# Design review: a nanobody against a Salinisphaera NUDIX hydrolase

Target, a NUDIX hydrolase from Salinisphaera: MQPRFDAAFAIVLDRASRVLLCHRTDRDAWNLPGGGRAPGESPRKTLLREVAEETGLRVALARHVGRYRVPSQGVVVETWQCTVVGGNLRCSDEADRVGWFFHTALPATTLPRHVERVADALAGDPRVLRRTQ

Starting nanobody, numbered sequentially along the chain: QVQLVESGGGLVQAGDSLRLSCAASGLTSRIHTLGWFRQAPGREREFVASISRGGETAYGTDSVKGRFAISRDNAKNTMYLQMNSLKPEDTAVYYCAASLSPRHPWDYIYWGQGTQVTVSS

Predicted starting complex, target first:
């Protein structure tokens, strides 16, 4: 039995500890790769699918960062730290720019909740967070 | 690029029904998810219900589930909220909202002006 979740997002880190972000085609904003759960998907399956679709990368889950409740949007979001295991980085219909950023220099238009999730992942606490955003 | 206009609000008695409408215009082919939100005086705006282009629905709390029903007519670019067994606690300004993203259907970037619903005891 899996806990309810509506979306999953990946904190994909490279060897220099830069974070992968996507610039959205539907608004002027940067966000973590990820998205809504398809029927029957686990967080792993959602993350693998969404990261591949948006960026062309294949990833492996490394660490569960947290479970975030977002009452104003009516969703529960899973966030995982991931590592690249294959694929080639590219744009997509849903991401017109992709890039690697140090967490101290994220684009100014990065969604604020996603900035917080990056900070949570890199805070050095190995425990799975439960956070309301 | 997208405009949303709510209608159907008003003053009703507890136990009554009311149907809200949200008409969308502009670049409506880009809309993926439509939602209803409400805000009572002194409270935070809260999620009421949503419906995707494919008809998948979600409801915010147990108190609205079973009493409220969301529906959508894609041909008319109109969303409806049927509100049954209304209670004074349902008194609020009701807002229609739209998300353009199938990947982030909860990310509403267009909002209507709101329609007042007042339920007297």
């Amino acid at each position: 039995m899996q806990p309810r979740f509506d979306a999953a997002f990946a904190i994909v880190l490279d060897r220099a500890s830069r974070v992968l972000l996507c610039h959205r085609t539907d608004r002027d904003a940067w966000n973590l790769p990820g998205g809504g759960r398809a029927p029957g998907e686990s967080p792993r399956k959602t993350l693998l699918r969404e990261v591949a679709e948006e960026t062309g990368l294949r990833v492996a889950l490394a660490r569960h960062v947290g479970r975030y409740r977002v009452p104003s949007q009516g969703v529960v979001v899973e966030t995982w730290q991931c590592t690249v295991v294959g694929g080639n980085l590219r744009c997509s219909d849903e991401a017109d720019r992709v890039g690697w950023f140090f967490h101290t220099a994220l684009p100014a238009t990065t969604l604020p909740r996603h900035v917080e999730r990056v900070a949570d992942a890199l805070a050095g606490d190995p425990r799975v967070l439960r956070r309301t955003q | 690029q997208v405009q949303l206009v709510e209608s159907g609000g008003g003053l009703v008695q507890a136990g009554d029904s009311l149907r809200l409408s949200c008409a969308a215009s502009g670049l409506t082919s880009r809309i993926h998810t439509l939602g209803w939100f409400r805000q009572a005086p002194g409270r935070e705006r809260e999620f009421v219900a949503s419906i995707s282009r494919g008809g998948e629905t979600a409801y915010g709390t147990d108190s609205v589930k079973g009493r409220f029903a969301i529906s959508r007519d894609n041909a008319k670019n109109t969303m409806y909220l049927q509100m049954n067994s209304l209670k004074p606690e349902d008194t609020a300004v009701y807002y229609c909202a739209a998300s353009l993203s199938p990947r982030h259907p909860w990310d509403y970037i267009y909002w209507g002006q709101g329609t007042q619903v007042t339920v007297s005891s």

All structures and binding effects described here were computed, and none has been tested by experiment.

## Trial 1: A58→S + H104→Q

In the starting binder, A58 in CDR2 had no consistent target contact, while H104 in CDR3 lay against target F9 and R24 and hydrogen-bonded to N31. Predicted affinity rose with the two mutations, and the variant became the current lead.

Q104 retained only the contact with target F9 in this model, and S58 found no steady partner. The contacts did not explain the gain, and this trial alone could not assign it to either mutation.

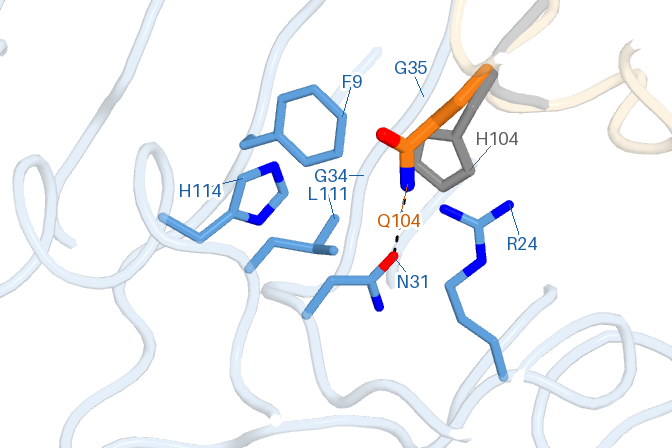
H104→Q near target F9, R24 and N31, with the old side chain gray, the new one orange and target residues blue. Throughout, dashed lines are the polar contacts of just the one model drawn; the text goes by what most predictions agree on, which may be fewer bonds.

## Trial 2: R30→W + I109→V

Binder R30 in CDR1 grazed target D26, and I109 in CDR3 rested against target R27. By the model, the variant was far less likely to bind, and it was dropped.

It could not be placed reliably on the target. Lost positive charge, added tryptophan bulk or the shorter reach of valine could each have contributed.

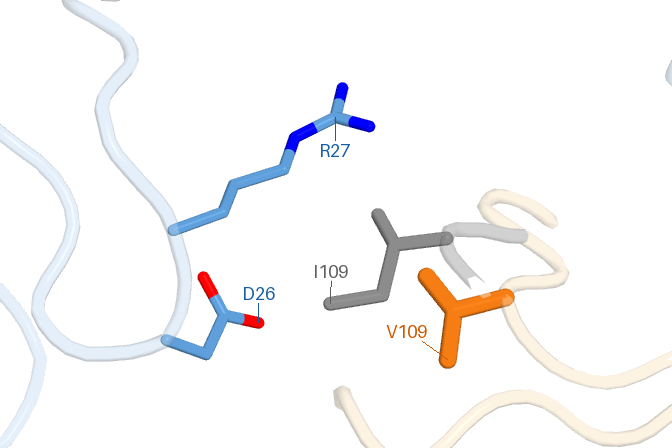
I109→V beside target D26 and R27.

## Trial 3: D107→G + I109→P

In CDR3, D107 formed salt bridges with target R24 and R27, and binder I109 also touched the latter. The pair of mutations was predicted to destabilize the complex severely, leaving the current lead unchanged.

No dependable binding geometry emerged. Glycine cannot form those salt bridges, and its flexibility, combined with a proline nearby, may have reshaped the loop.

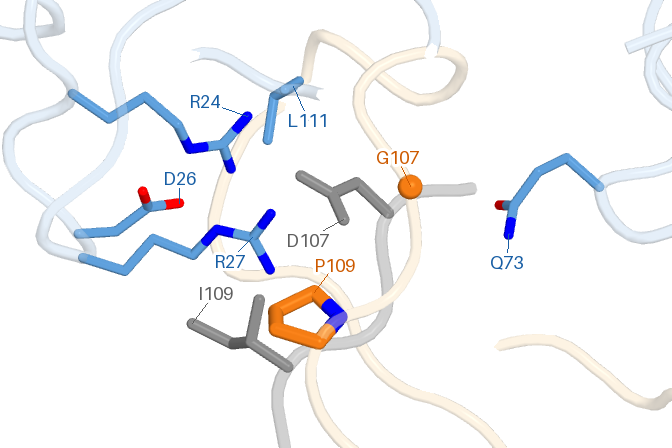
D107→G + I109→P with target R24, D26 and R27.

## Trial 4: P102→R

P102 in CDR3 sat against target E94, in an acidic loop. Arginine raised predicted affinity and was carried forward in the current lead.

R102 made a salt bridge with target D93 and a backbone hydrogen bond to E94, which also gained a hydrogen bond from binder S101. Complementary charge probably helped, and removing the proline ring may have freed the backbone to fit this loop.

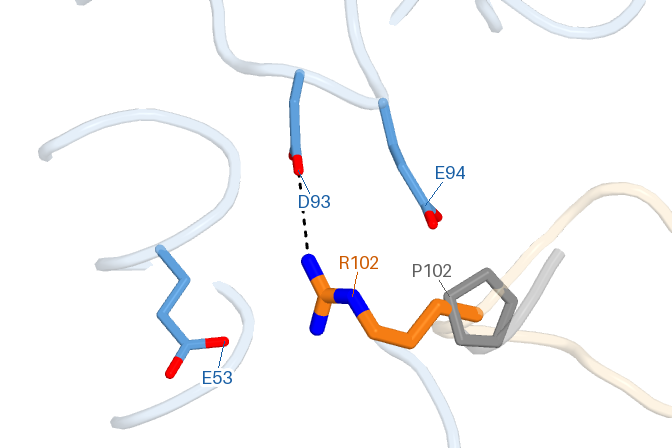
P102→R near target E53, D93 and E94.

## Trial 5: Q104→H

This mutation restored the starting histidine while keeping S58. In the current lead, Q104 touched target F9 and now hydrogen-bonded to N31. Predicted affinity fell, so glutamine stayed.

H104 kept both contacts and added one with target R24, while binder I109 lost its contact with target D26. The reversal isolated a preference for glutamine, perhaps because a flexible amide fitted the site more easily than a rigid ring.

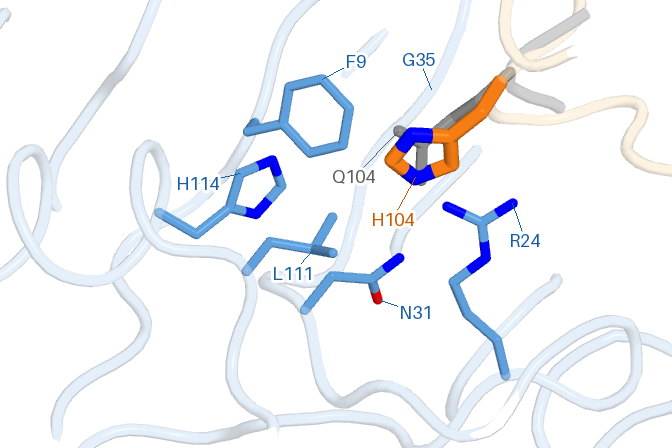
Q104→H among target F9, R24 and N31.

## Trial 6: Q104→A

Alanine removed most of the side chain that had reached target F9 and N31. The model rated this variant less likely to bind, and it was set aside.

A104 only brushed target R24. Binder R102 gained a salt bridge to target E94, while binder R103 gained a hydrogen bond to target N31, lost packing against E50 and approached the like-charged R24. These adjustments apparently could not replace glutamine's contacts.

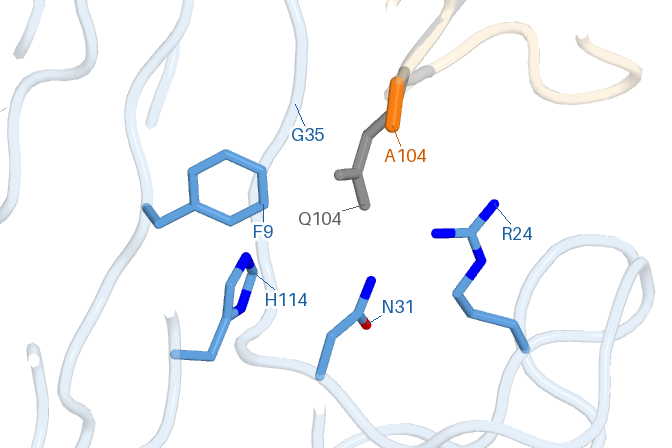
Q104→A with target F9, R24 and N31.

## Trial 7: R30→Y + R103→Y

Binder R30 now hydrogen-bonded to the backbone of target T25. R103 in CDR3 lay among target E50, E54 and E94, with a salt bridge to E50 and backbone hydrogen bonds to G36 and E94. Predicted affinity fell sharply, and both arginines were retained.

The model found no convincing arrangement for the complex. Placing a neutral ring in an acidic cluster was a plausible cause, although the CDR1 mutation could have shared the blame.

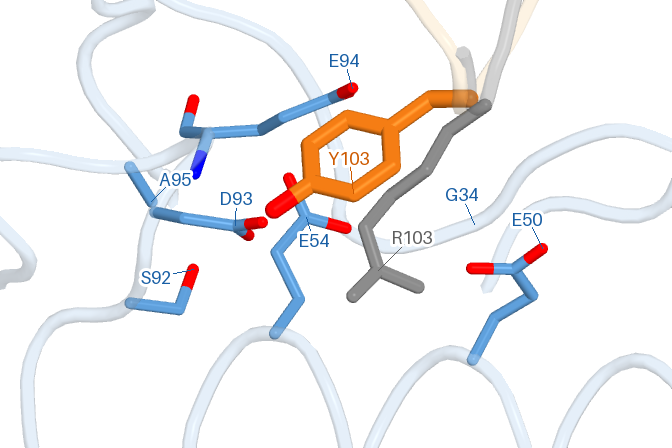
R103→Y laid onto the earlier design's pose, near target E50, E54 and E94.

## Trial 8: W106→F + D107→Y

W106 in CDR3 contacted target A7, G36, Q73 and V75, and binder D107 paired with target R24 and R27. Together, the mutations were predicted to stabilize the complex greatly, and both entered the current lead.

F106 nestled against target A7, F9, Q73 and V75, while Y107 exchanged the salt bridges for packing against target R24 and L111. The binder's framework residue F47 gained contacts with target Q73 and G74, and Q104 gained a hydrogen bond to target R24. The smaller ring may have suited the nonpolar strand residues, while tyrosine covered surface that aspartate could not. Their contributions were not separated.

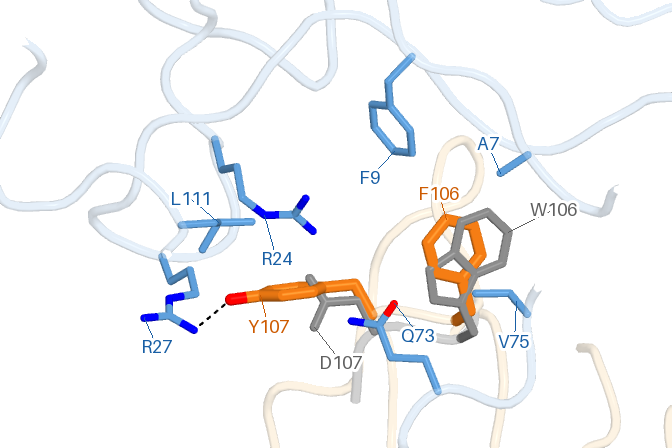
W106→F + D107→Y with target A7, F9, R24, R27, V75 and L111.

## Trial 9: L100→T + R103→H

L100 in CDR3 leaned on target D26, and binder R103 now formed salt bridges with target E50, E53 and D93. The double mutant was less likely to bind, by the model, and was not kept.

T100 hydrogen-bonded to target D26. H103 stayed in the acidic cluster and hydrogen-bonded to target E50, but made no salt bridges. Binder F47 also lost touch with target Q73, and Q104 lost a hydrogen bond to the target's G34 backbone. Histidine is mostly uncharged at neutral pH, so weaker attraction was a likely factor.

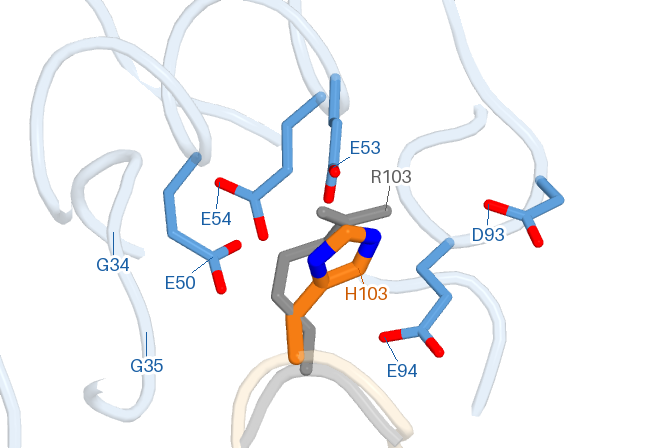
R103→H among target E50, E53, E54 and D93.

## Trial 10: G54→S + R103→H

Here the mutation of R103, the partner of target E50, E53 and D93, came with one at binder G54, a CDR2 residue without a lasting target contact. Predicted affinity fell, and the current lead stood.

S54 did not engage the target consistently either. H103 kept the backbone hydrogen bonds but lacked the salt bridges, and a new bridge from binder R102 to target E53 seemingly did not compensate.

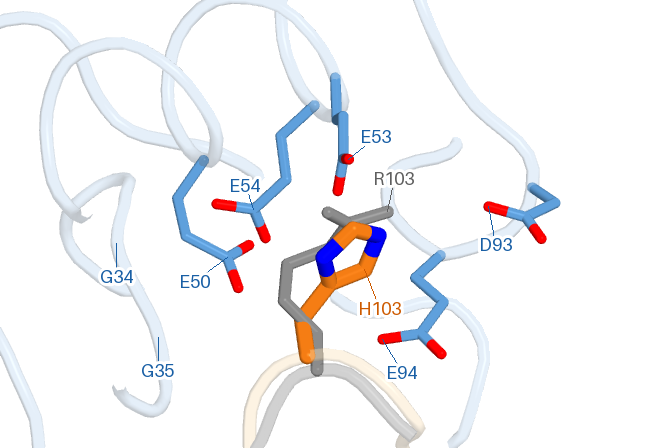
R103→H beside target E50, E53, D93 and E94.

## Trial 11: R103→G + Q104→T

R103 occupied the target's acidic cluster, while Q104 touched target F9 and hydrogen-bonded to R24, N31 and the G34 backbone. Replacing both was predicted to destabilize the complex greatly, and neither mutation was kept.

The binder's placement became uncertain. Glycine removed the charge and threonine lacked glutamine's reach, which probably weakened neighboring anchors at once.

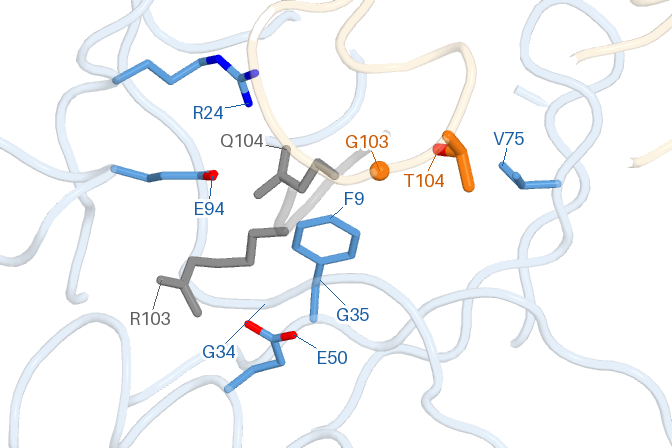
R103→G + Q104→T laid onto the earlier design's pose, with target F9, R24, E50 and E94.

## Trial 12: H32→K + Y107→D

Binder H32 in CDR1 had no regular target partner, and Y107 lay against target R24 and L111. A steep fall in predicted affinity left the current lead in place.

K32 made no stable contact. D107 recovered its salt bridges with target R24 and R27, and R102 gained one with target E94. However, Q104 lost its hydrogen bonds to target R24 and G34, and F47 parted from target Q73. This suggested that tyrosine supported the surrounding interface better than aspartate, though an effect of K32 could not be excluded.

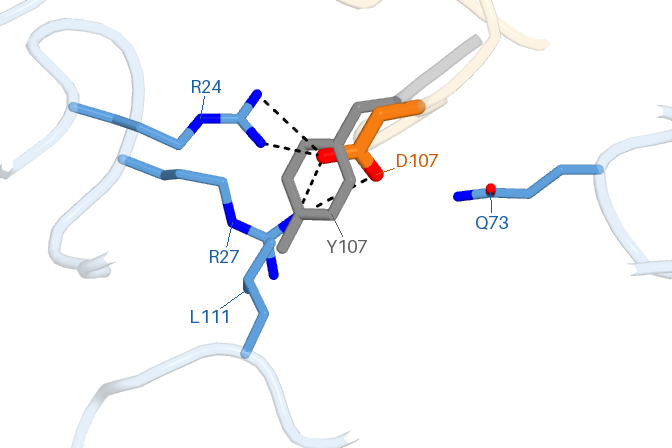
Y107→D near target R24, R27 and L111.

## Trial 13: R103→H

R103, with its salt bridges to target E50, E53 and D93, was now mutated alone. The model judged binding less likely, so arginine remained.

H103 preserved the packing and backbone hydrogen bonds and hydrogen-bonded to target E50, but the salt bridges disappeared. This isolated the cost of the mutation and pointed to arginine's charge and reach as its advantages.

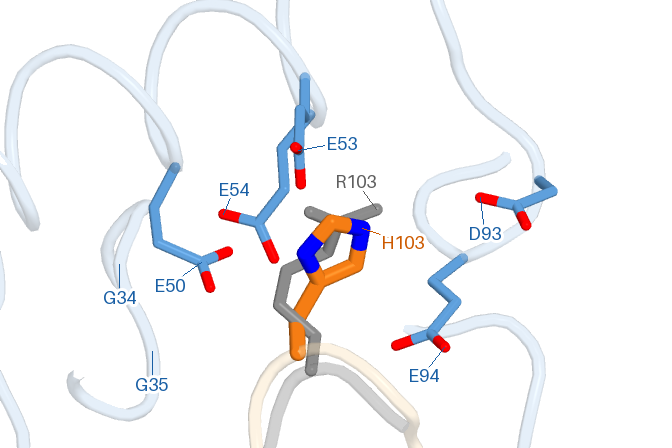
R103→H with target E50, E53, E54, D93 and E94.

## Trial 14: R103→L + Y107→R

R103 engaged the target's acidic cluster, and Y107 covered target R24 and L111. With both replaced, the binder was much less likely to bind, by the model, and the variant was discarded.

No trustworthy complex was obtained. Leucine offered the carboxylates no charged partner, and R107 may have been repelled by target R24 and R27.

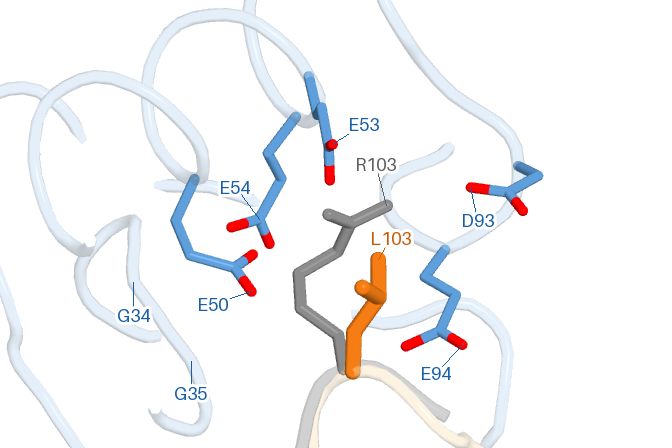
R103→L laid onto the earlier design's pose, among target E50, E53 and D93.

## Trial 15: F106→I

The ring of binder F106 met target A7, F9, Q73 and V75. Isoleucine lowered predicted affinity drastically and was not adopted.

I106 left that patch and only skimmed target R24 as the binder shifted. L100, S101 and R102 lost interactions with target D26, E94 and D93, respectively. R102 paired with target E53 and E94 instead, and S58 hydrogen-bonded to the target's G74 backbone. A flat aromatic ring appeared to seat the loop in a way that a branched aliphatic side chain could not.

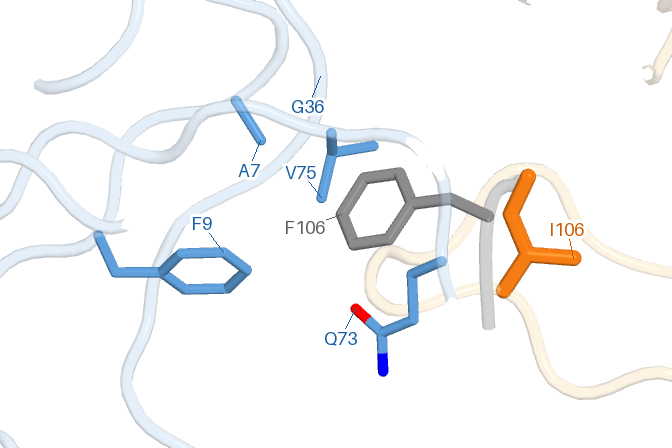
F106→I with target A7, F9, Q73 and V75.

## Final design and target preferences

The best design came from trial 8 and carried A58→S + P102→R + H104→Q + W106→F + D107→Y. Its interface was modeled with confidence, and its predicted affinity was far above that of the starting binder.

Final sequence: QVQLVESGGGLVQAGDSLRLSCAASGLTSRIHTLGWFRQAPGREREFVASISRGGETSYGTDSVKGRFAISRDNAKNTMYLQMNSLKPEDTAVYYCAASLSRRQPFYYIYWGQGTQVTVSS

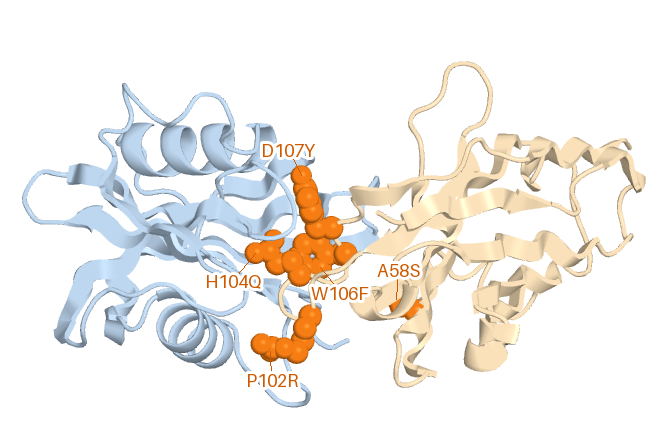
The final complex, with the target pale blue, the binder pale orange and side chains that differ from the start as orange spheres.

CDR3 carried the modeled interface, with help from framework F47. The predictions favored arginine at binder positions 102 and 103, facing the acidic surface formed by target E50, E53 and E54 in a helix and D93 and E94 in a loop. At 104 they favored glutamine, long and polar enough to reach target R24, N31 and G34. They also favored an aromatic pair, with F106 over target A7, F9 and V75 and Y107 against target R24 and L111, although position 107 was never mutated alone. S58 had no demonstrated benefit.

The predictions argued against removing the charge at binder position 103, using alanine or histidine at 104, or replacing the ring at 106 with isoleucine. Paired mutations also advised caution with charged residues or glycine at 107, and with changes at 30 and 109. Extra salt bridges did not rescue predicted affinity where aromatic packing had been lost.